Nanobody variants against the UPF0738 protein GK0828

A histidine on a loop marks this site on GK0828, a UPF0738 protein from Bacillaceae. The site also takes in strands and helices bearing hydrophobic, aromatic and acidic side chains. Every structure and every effect on binding described here is computed, and none is measured.

Target sequence: MNEKWIVERVEREGGRLWLYVNDAPVPLARVTPKRHMLVDSDALAFAYILETDDRFLYVMIPKPWWPELKAALDAKEPVWLRCGERTLELEQFHDELSYLLENIRGNANYGEALEQAVQDVFFEQ

Starting nanobody: QWQLVESGGGLVQAGGSLRLSCTASGFTVSNYIMGWYRQTAGNEREWVAAILRYDFALYADSVKGRFTISRDNAKNTVYLQMNSLKPEDTAVYYCAAIPWYLVMKVSNVKYWGQGTPVTVSS

Residues are numbered sequentially along each chain, with no antibody numbering scheme. Each round mutates the incumbent, the best design so far, and is judged against it.

Round 1. In the binder's CDR2 loop, L52 rests against that histidine, target H36. What does L52->Y do?

Result: A large predicted loss, so the starting design remains the incumbent. The variant cannot be placed reliably on the target, which leaves its contacts unknown. A tyrosine ring may be too bulky for the space leucine fills.

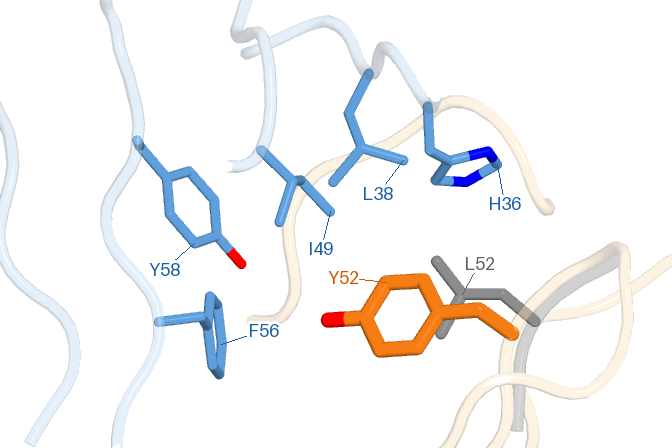
L52->Y, with the old side chain in gray, the new one in orange, and target H36, L38, I49, F56 and Y58 in blue. Here and below, any dashes link polar atoms that lie close in one sampled model; the text counts only contacts that most of the models share.

Round 2. Binder R53 in CDR2 forms a salt bridge with target E96, lies against H36 and Y99, and hydrogen-bonds to H36 through its backbone. Binder F56 contacts target K34, H36 and I49, while L102 in CDR3 meets target V39. How do R53->W, F56->M and L102->F fare together?

Result: The variant ranks far worse and is dropped. No dependable model of the complex emerges. Losing the salt bridge is a plausible cost, but any of the three mutations could be responsible.

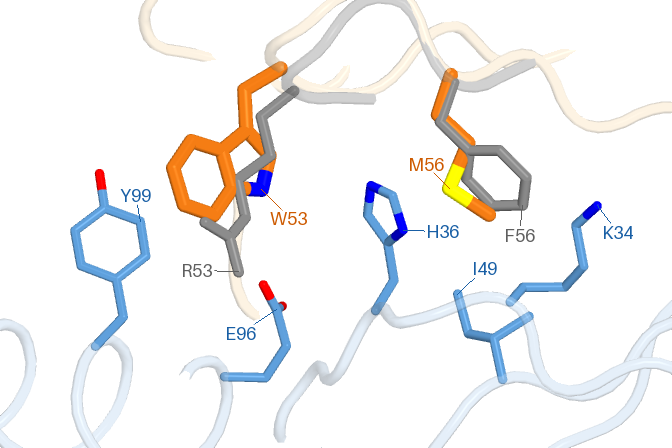
R53->W and F56->M, laid onto the incumbent's pose, near target K34, H36, I49, E96 and Y99.

Round 3. Binder K105 in CDR3 pairs its positive charge with target D40 and D42. What follows from K105->N?

Result: The mutation is predicted to be tolerated, with no real change, and the incumbent stays. Asparagine gives up both salt bridges and only grazes D40. Those pairs may add little, as often happens when water competes for charged groups.

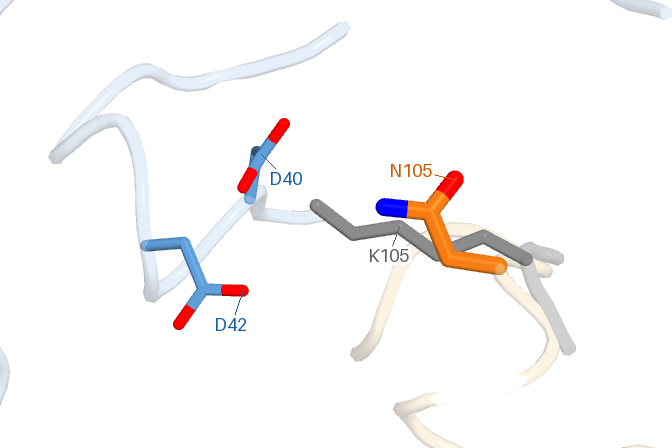
K105->N beside target D40 and D42.

Round 4. In CDR3, V103 contacts target L38, D40 and Y58 and shares a backbone hydrogen bond with V39. Binder M104 touches target F56, and its backbone bonds to target Y58. What if V103->F and M104->F join F56->N, which replaces the binder's ring beside target H36?

Result: Computed binding goes down sharply, and the set is discarded. The binding arrangement is uncertain. Crowding at the target's strands and loss of a hydrophobic CDR2 contact are both possible causes.

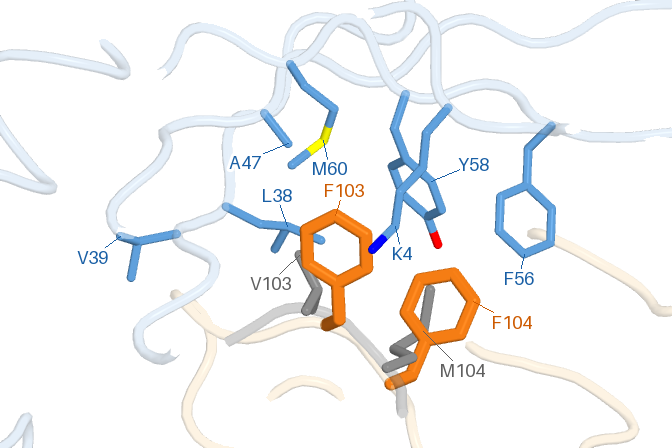
V103->F and M104->F among target L38, V39, F56 and Y58.

Round 5. In CDR2, Y54 brushes target H36 and E96, and L58 leans on target F56. In CDR3, Y101 contacts target L100 and Y110 and bonds backbone to backbone with V39. What is the effect of Y54->H, L58->F and Y101->R?

Result: The trio is predicted to be very damaging and is not kept. It yields no trustworthy placement. Arginine may put a charge in hydrophobic surroundings, though its effect cannot be separated from the others.

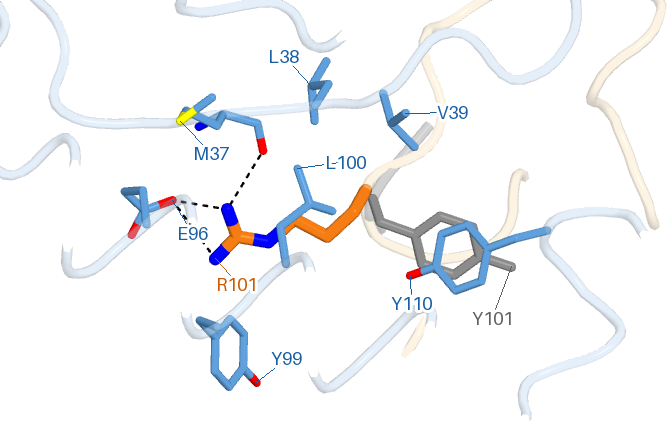
Y101->R near target V39, Y99, L100 and Y110.

Round 6. Binder W100 in CDR3 lies against target Y99, binder L58 against target F56, and binder V103 against target L38, D40 and Y58. Where do L58->G, W100->Y and V103->I leave the design?

Result: Computed binding holds about level, so the incumbent is unchanged. Binder G58 and Y100 make only glancing contacts, while I103 keeps the backbone bond and sits against target V39, D40 and Y58. Binder F56 now reaches target F56 as framework W47 leaves it, and binder P99 and Y101 pick up target N109 and Y99, respectively. The new contacts may offset the lost ones.

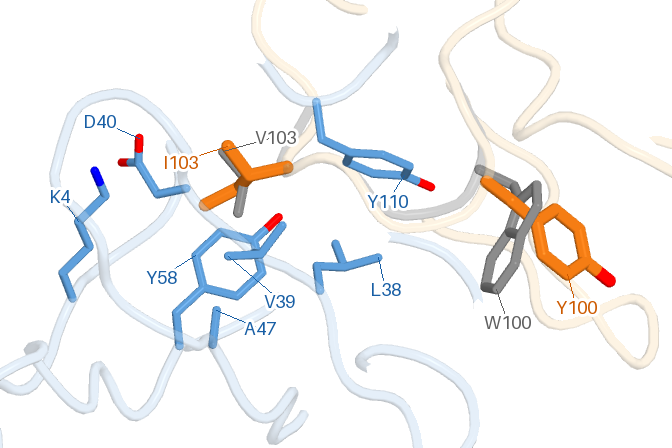
V103->I and W100->Y with target L38, V39, D40, Y58 and Y110.

Round 7. Binder R53 engages target H36, E96 and Y99, its neighbor Y54 skims H36 and E96, and binder L58 meets target F56. What comes of R53->S, Y54->N and L58->R?

Result: These mutations are expected to hurt badly and are left behind. The complex is too uncertain to read. Serine cannot replace the salt bridge, and arginine may suit the hydrophobic contact at 58 poorly, but neither is tested alone.

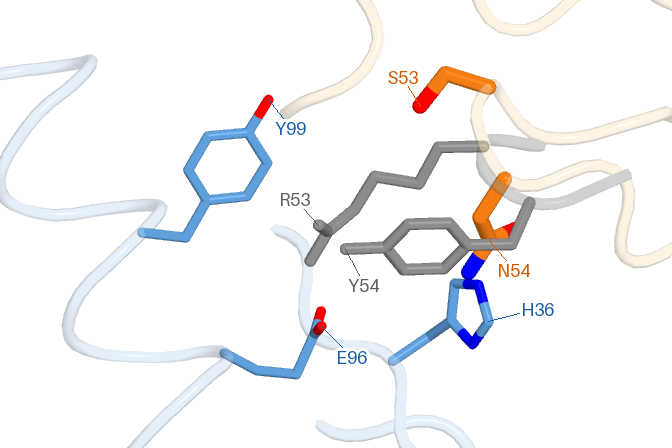
R53->S and Y54->N, superimposed on the incumbent's pose, beside target H36, E96 and Y99.

Round 8. Binder R53 pairs with target E96, binder V103 sits by target L38 and D40, and binder M104 touches target F56. How does a variant with R53->I, V103->E and M104->Y rank?

Result: It ranks far worse, with no credible bound structure, and the incumbent stands. One possible reason is charge, since the set removes a positive group near E96 and adds a negative one near D40.

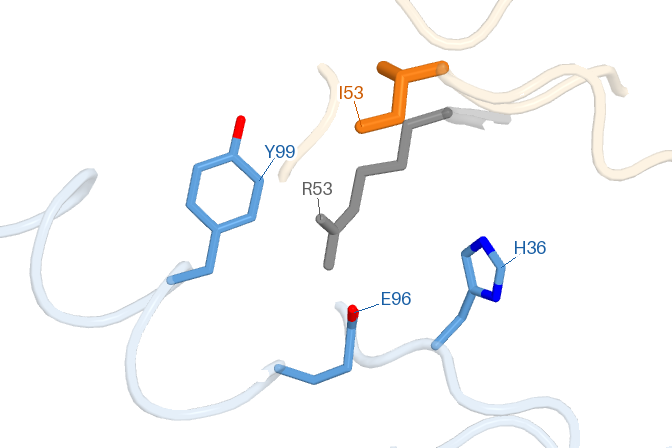
R53->I, overlaid on the incumbent's pose, with target H36, E96 and Y99.

Round 9. In CDR3, W100 contacts target Y99, Y101 contacts target L100 and Y110, and L102 contacts target V39. What happens with W100->P, Y101->G and L102->G?

Result: A predicted gain, and all three mutations enter the new incumbent. P100 fits against target Y99 and N103, and its backbone hydrogen-bonds to Y110. G101 preserves the backbone bond to target V39, while G102 makes little contact. Binder L58, K64 and P99 gain contacts with target I49, F56 and N109, respectively, as binder W47, V103 and M104 lose some packing. Rigid proline followed by flexible glycines may let the loop take a better-fitting shape.

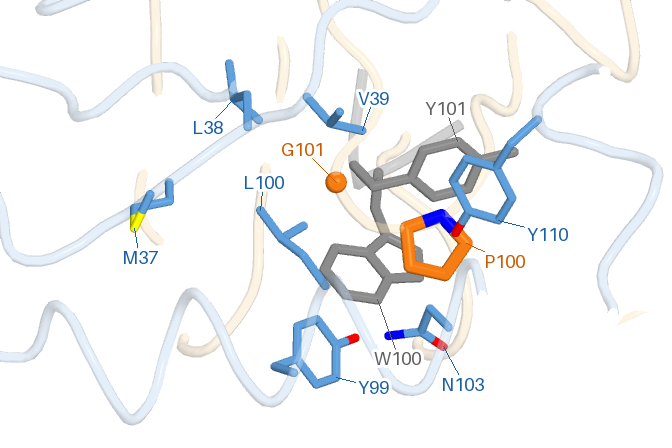
Y101->G and W100->P near target V39, Y99, L100, N103 and Y110.

Round 10. Binder P100 now lies against Y99 and N103 on a target helix. What does P100->Y do?

Result: Computed binding goes down, so proline stays. Tyrosine retains the Y99 contact and the backbone bond to target Y110 but misses N103. Proline's compact shape or its restraint on the backbone probably serves better here than an aromatic ring.

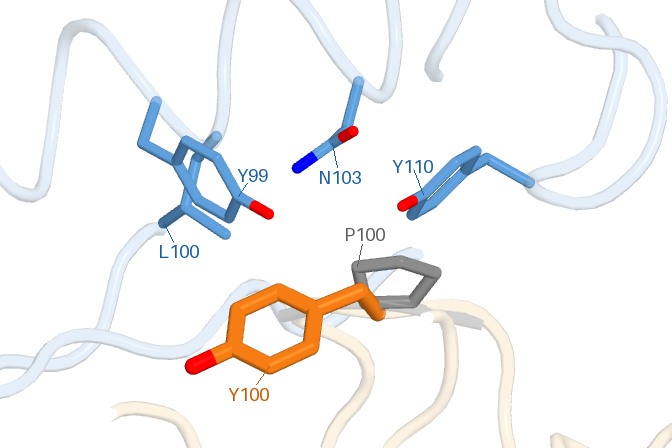
P100->Y beside target Y99, L100, N103 and Y110.

Round 11. Binder R53 still engages target H36, E96 and Y99. Binder F56 spans target K34, H36, I49 and F56, and binder G102 hardly reaches target L38 and V39. How do R53->L, F56->T and G102->M fare?

Result: Together they are expected to hurt, and none is retained. L53 keeps only the Y99 contact, and T56 just skims K34 and H36. M102 reaches target Y110 and binder Y59 and K64 add contacts, but binder P99 and P100 lose packing on the helices. The losses in CDR2 plausibly outweigh the additions.

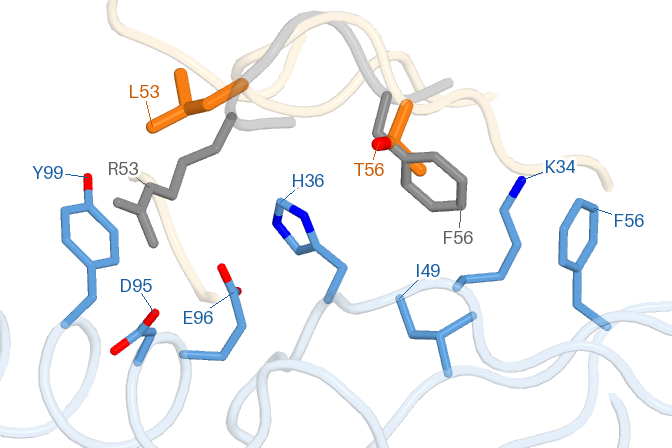
R53->L and F56->T with target K34, H36, I49, F56, E96 and Y99.

Round 12. Binder G102 has only faint contact with target L38 and V39. What is the effect of G102->S alone?

Result: It is predicted to be advantageous, and S102 joins the incumbent. Serine lightly touches target L38, V39 and Y110, and the binder's framework K64 gains contact with target E51. These small changes do not clearly explain the gain, though a residue less flexible than glycine may steady the loop.

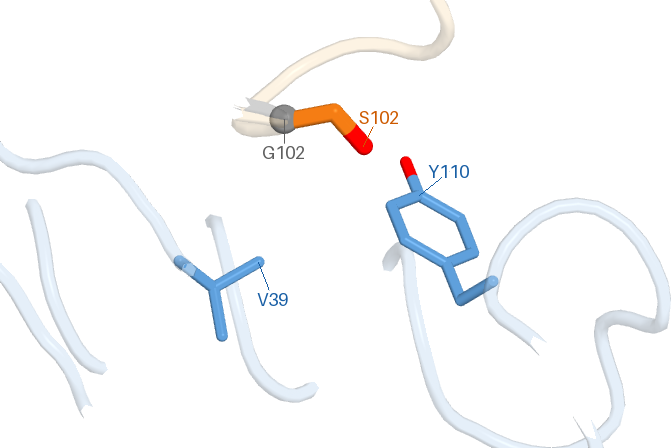
G102->S near target V39 and Y110.

Round 13. Binder Y54 sits at the fringe of target H36, D95 and E96. What follows from Y54->T?

Result: The variant ranks worse, and tyrosine is kept. Threonine makes a hydrogen bond to H36, but binder R53 loses its own backbone bond to H36 and a salt bridge it has with D95 in the incumbent. The binder's framework D61 also loses a hydrogen bond to target N2. The new bond seems to cost more than it provides.

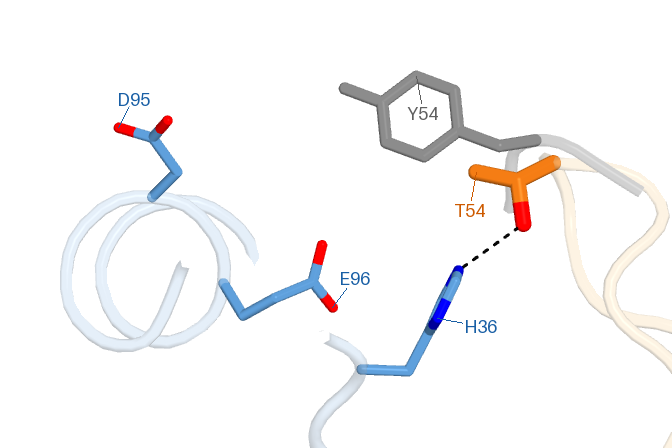
Y54->T beside target H36, D95 and E96.

Round 14. The ring of binder F56 rests on target K34, H36 and I49. What does adding a hydroxyl through F56->Y do?

Result: A predicted loss leaves phenylalanine in place. Tyrosine still meets K34 and H36 but loses I49. Accommodating the polar hydroxyl may draw the ring away from that hydrophobic side chain.

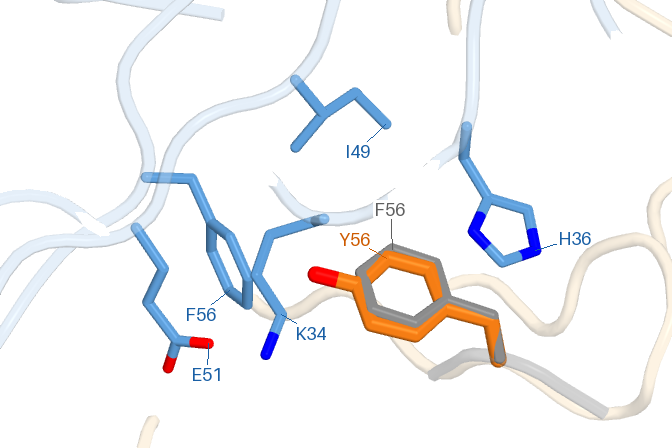
F56->Y among target K34, H36, I49, E51 and F56.

Round 15. Binder L52 remains in contact with target H36. How does L52->H rank?

Result: Computed binding goes down steeply, and leucine stays. Histidine loses the H36 contact and scarcely reaches target L38. The links from binder R53 to target D95 and from binder D61 to target N2 also disappear. Taken with round 1, this suggests that the position favors an aliphatic side chain over a flat ring with polar atoms.

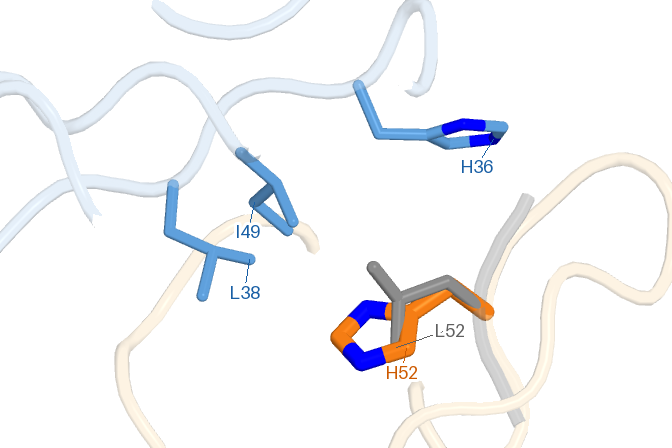
L52->H near target H36, L38 and I49.

Round 16. In CDR3, P99 contacts target N109 and Y110, S102 brushes target L38, V39 and Y110, and K105 pairs with target D40 and D42. What comes of P99->I, S102->L and K105->R?

Result: The combination is expected to help and becomes the incumbent. I99 and L102 both press against Y110. R105 keeps both salt bridges and adds packing on D42, although it comes near the positive charge of target K4. Binder P100 loses its contacts with target Y99 and N103, and binder R53 loses its bridge to target D95. More hydrophobic cover for Y110 is a reasonable explanation, but no single mutation can take the credit.

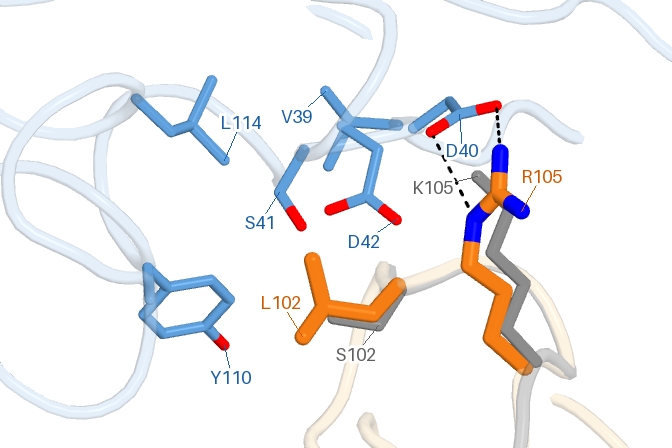
K105->R and S102->L with target V39, D40, D42, Y110 and L114.

The round 16 variant is the best design overall. It ranks far better than the start, and its interface is predicted with confidence. It differs from the start by P99->I, W100->P, Y101->G and K105->R, with position 102 back at leucine.

Final nanobody: QWQLVESGGGLVQAGGSLRLSCTASGFTVSNYIMGWYRQTAGNEREWVAAILRYDFALYADSVKGRFTISRDNAKNTVYLQMNSLKPEDTAVYYCAAIIPGLVMRVSNVKYWGQGTPVTVSS

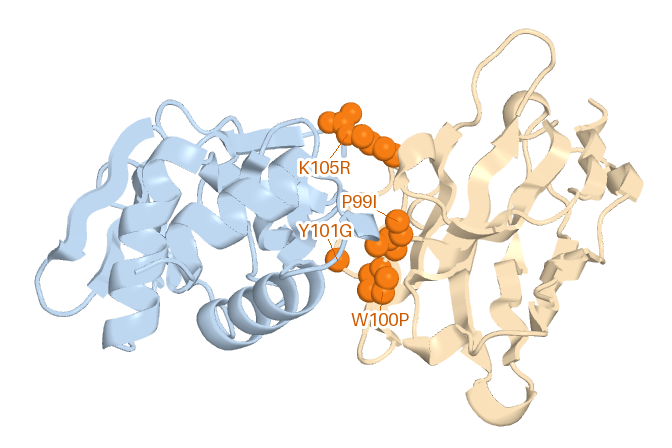
The whole final complex, with the target in pale blue, the binder in pale orange and the side chains that differ from the start as orange spheres.

The predictions favor a CDR2 that fits closely around target H36. That means leucine at binder position 52, phenylalanine at 56 to reach target I49, and tyrosine over threonine at 54. Arginine at 53, paired with target E96, also appears important: every variant lacking it ranks worse, although each carries other mutations. In the final model, binder L58 adds packing on target I49 and F56, while framework D61 and K64 bond to target N2 and E51.

In CDR3, the predictions favor backbone hydrogen bonds from positions 101 and 103 to target V39, with proline at 100 and aliphatic side chains at 99 and 102 against target Y110. Large aromatics at 100 and 101 appear dispensable. Valine suits 103, and isoleucine is tolerated there in one combination. Arginine at 105 complements target D40 and D42, though a neutral asparagine ranks about the same as lysine.

The clearest things to avoid are polar rings at binder position 52, a hydroxyl on the ring at 56, threonine at 54 and tyrosine in place of proline at 100. Aromatic or acidic residues at 103 and aromatics at 104 also look unfavorable, but those predictions come only from combined mutations.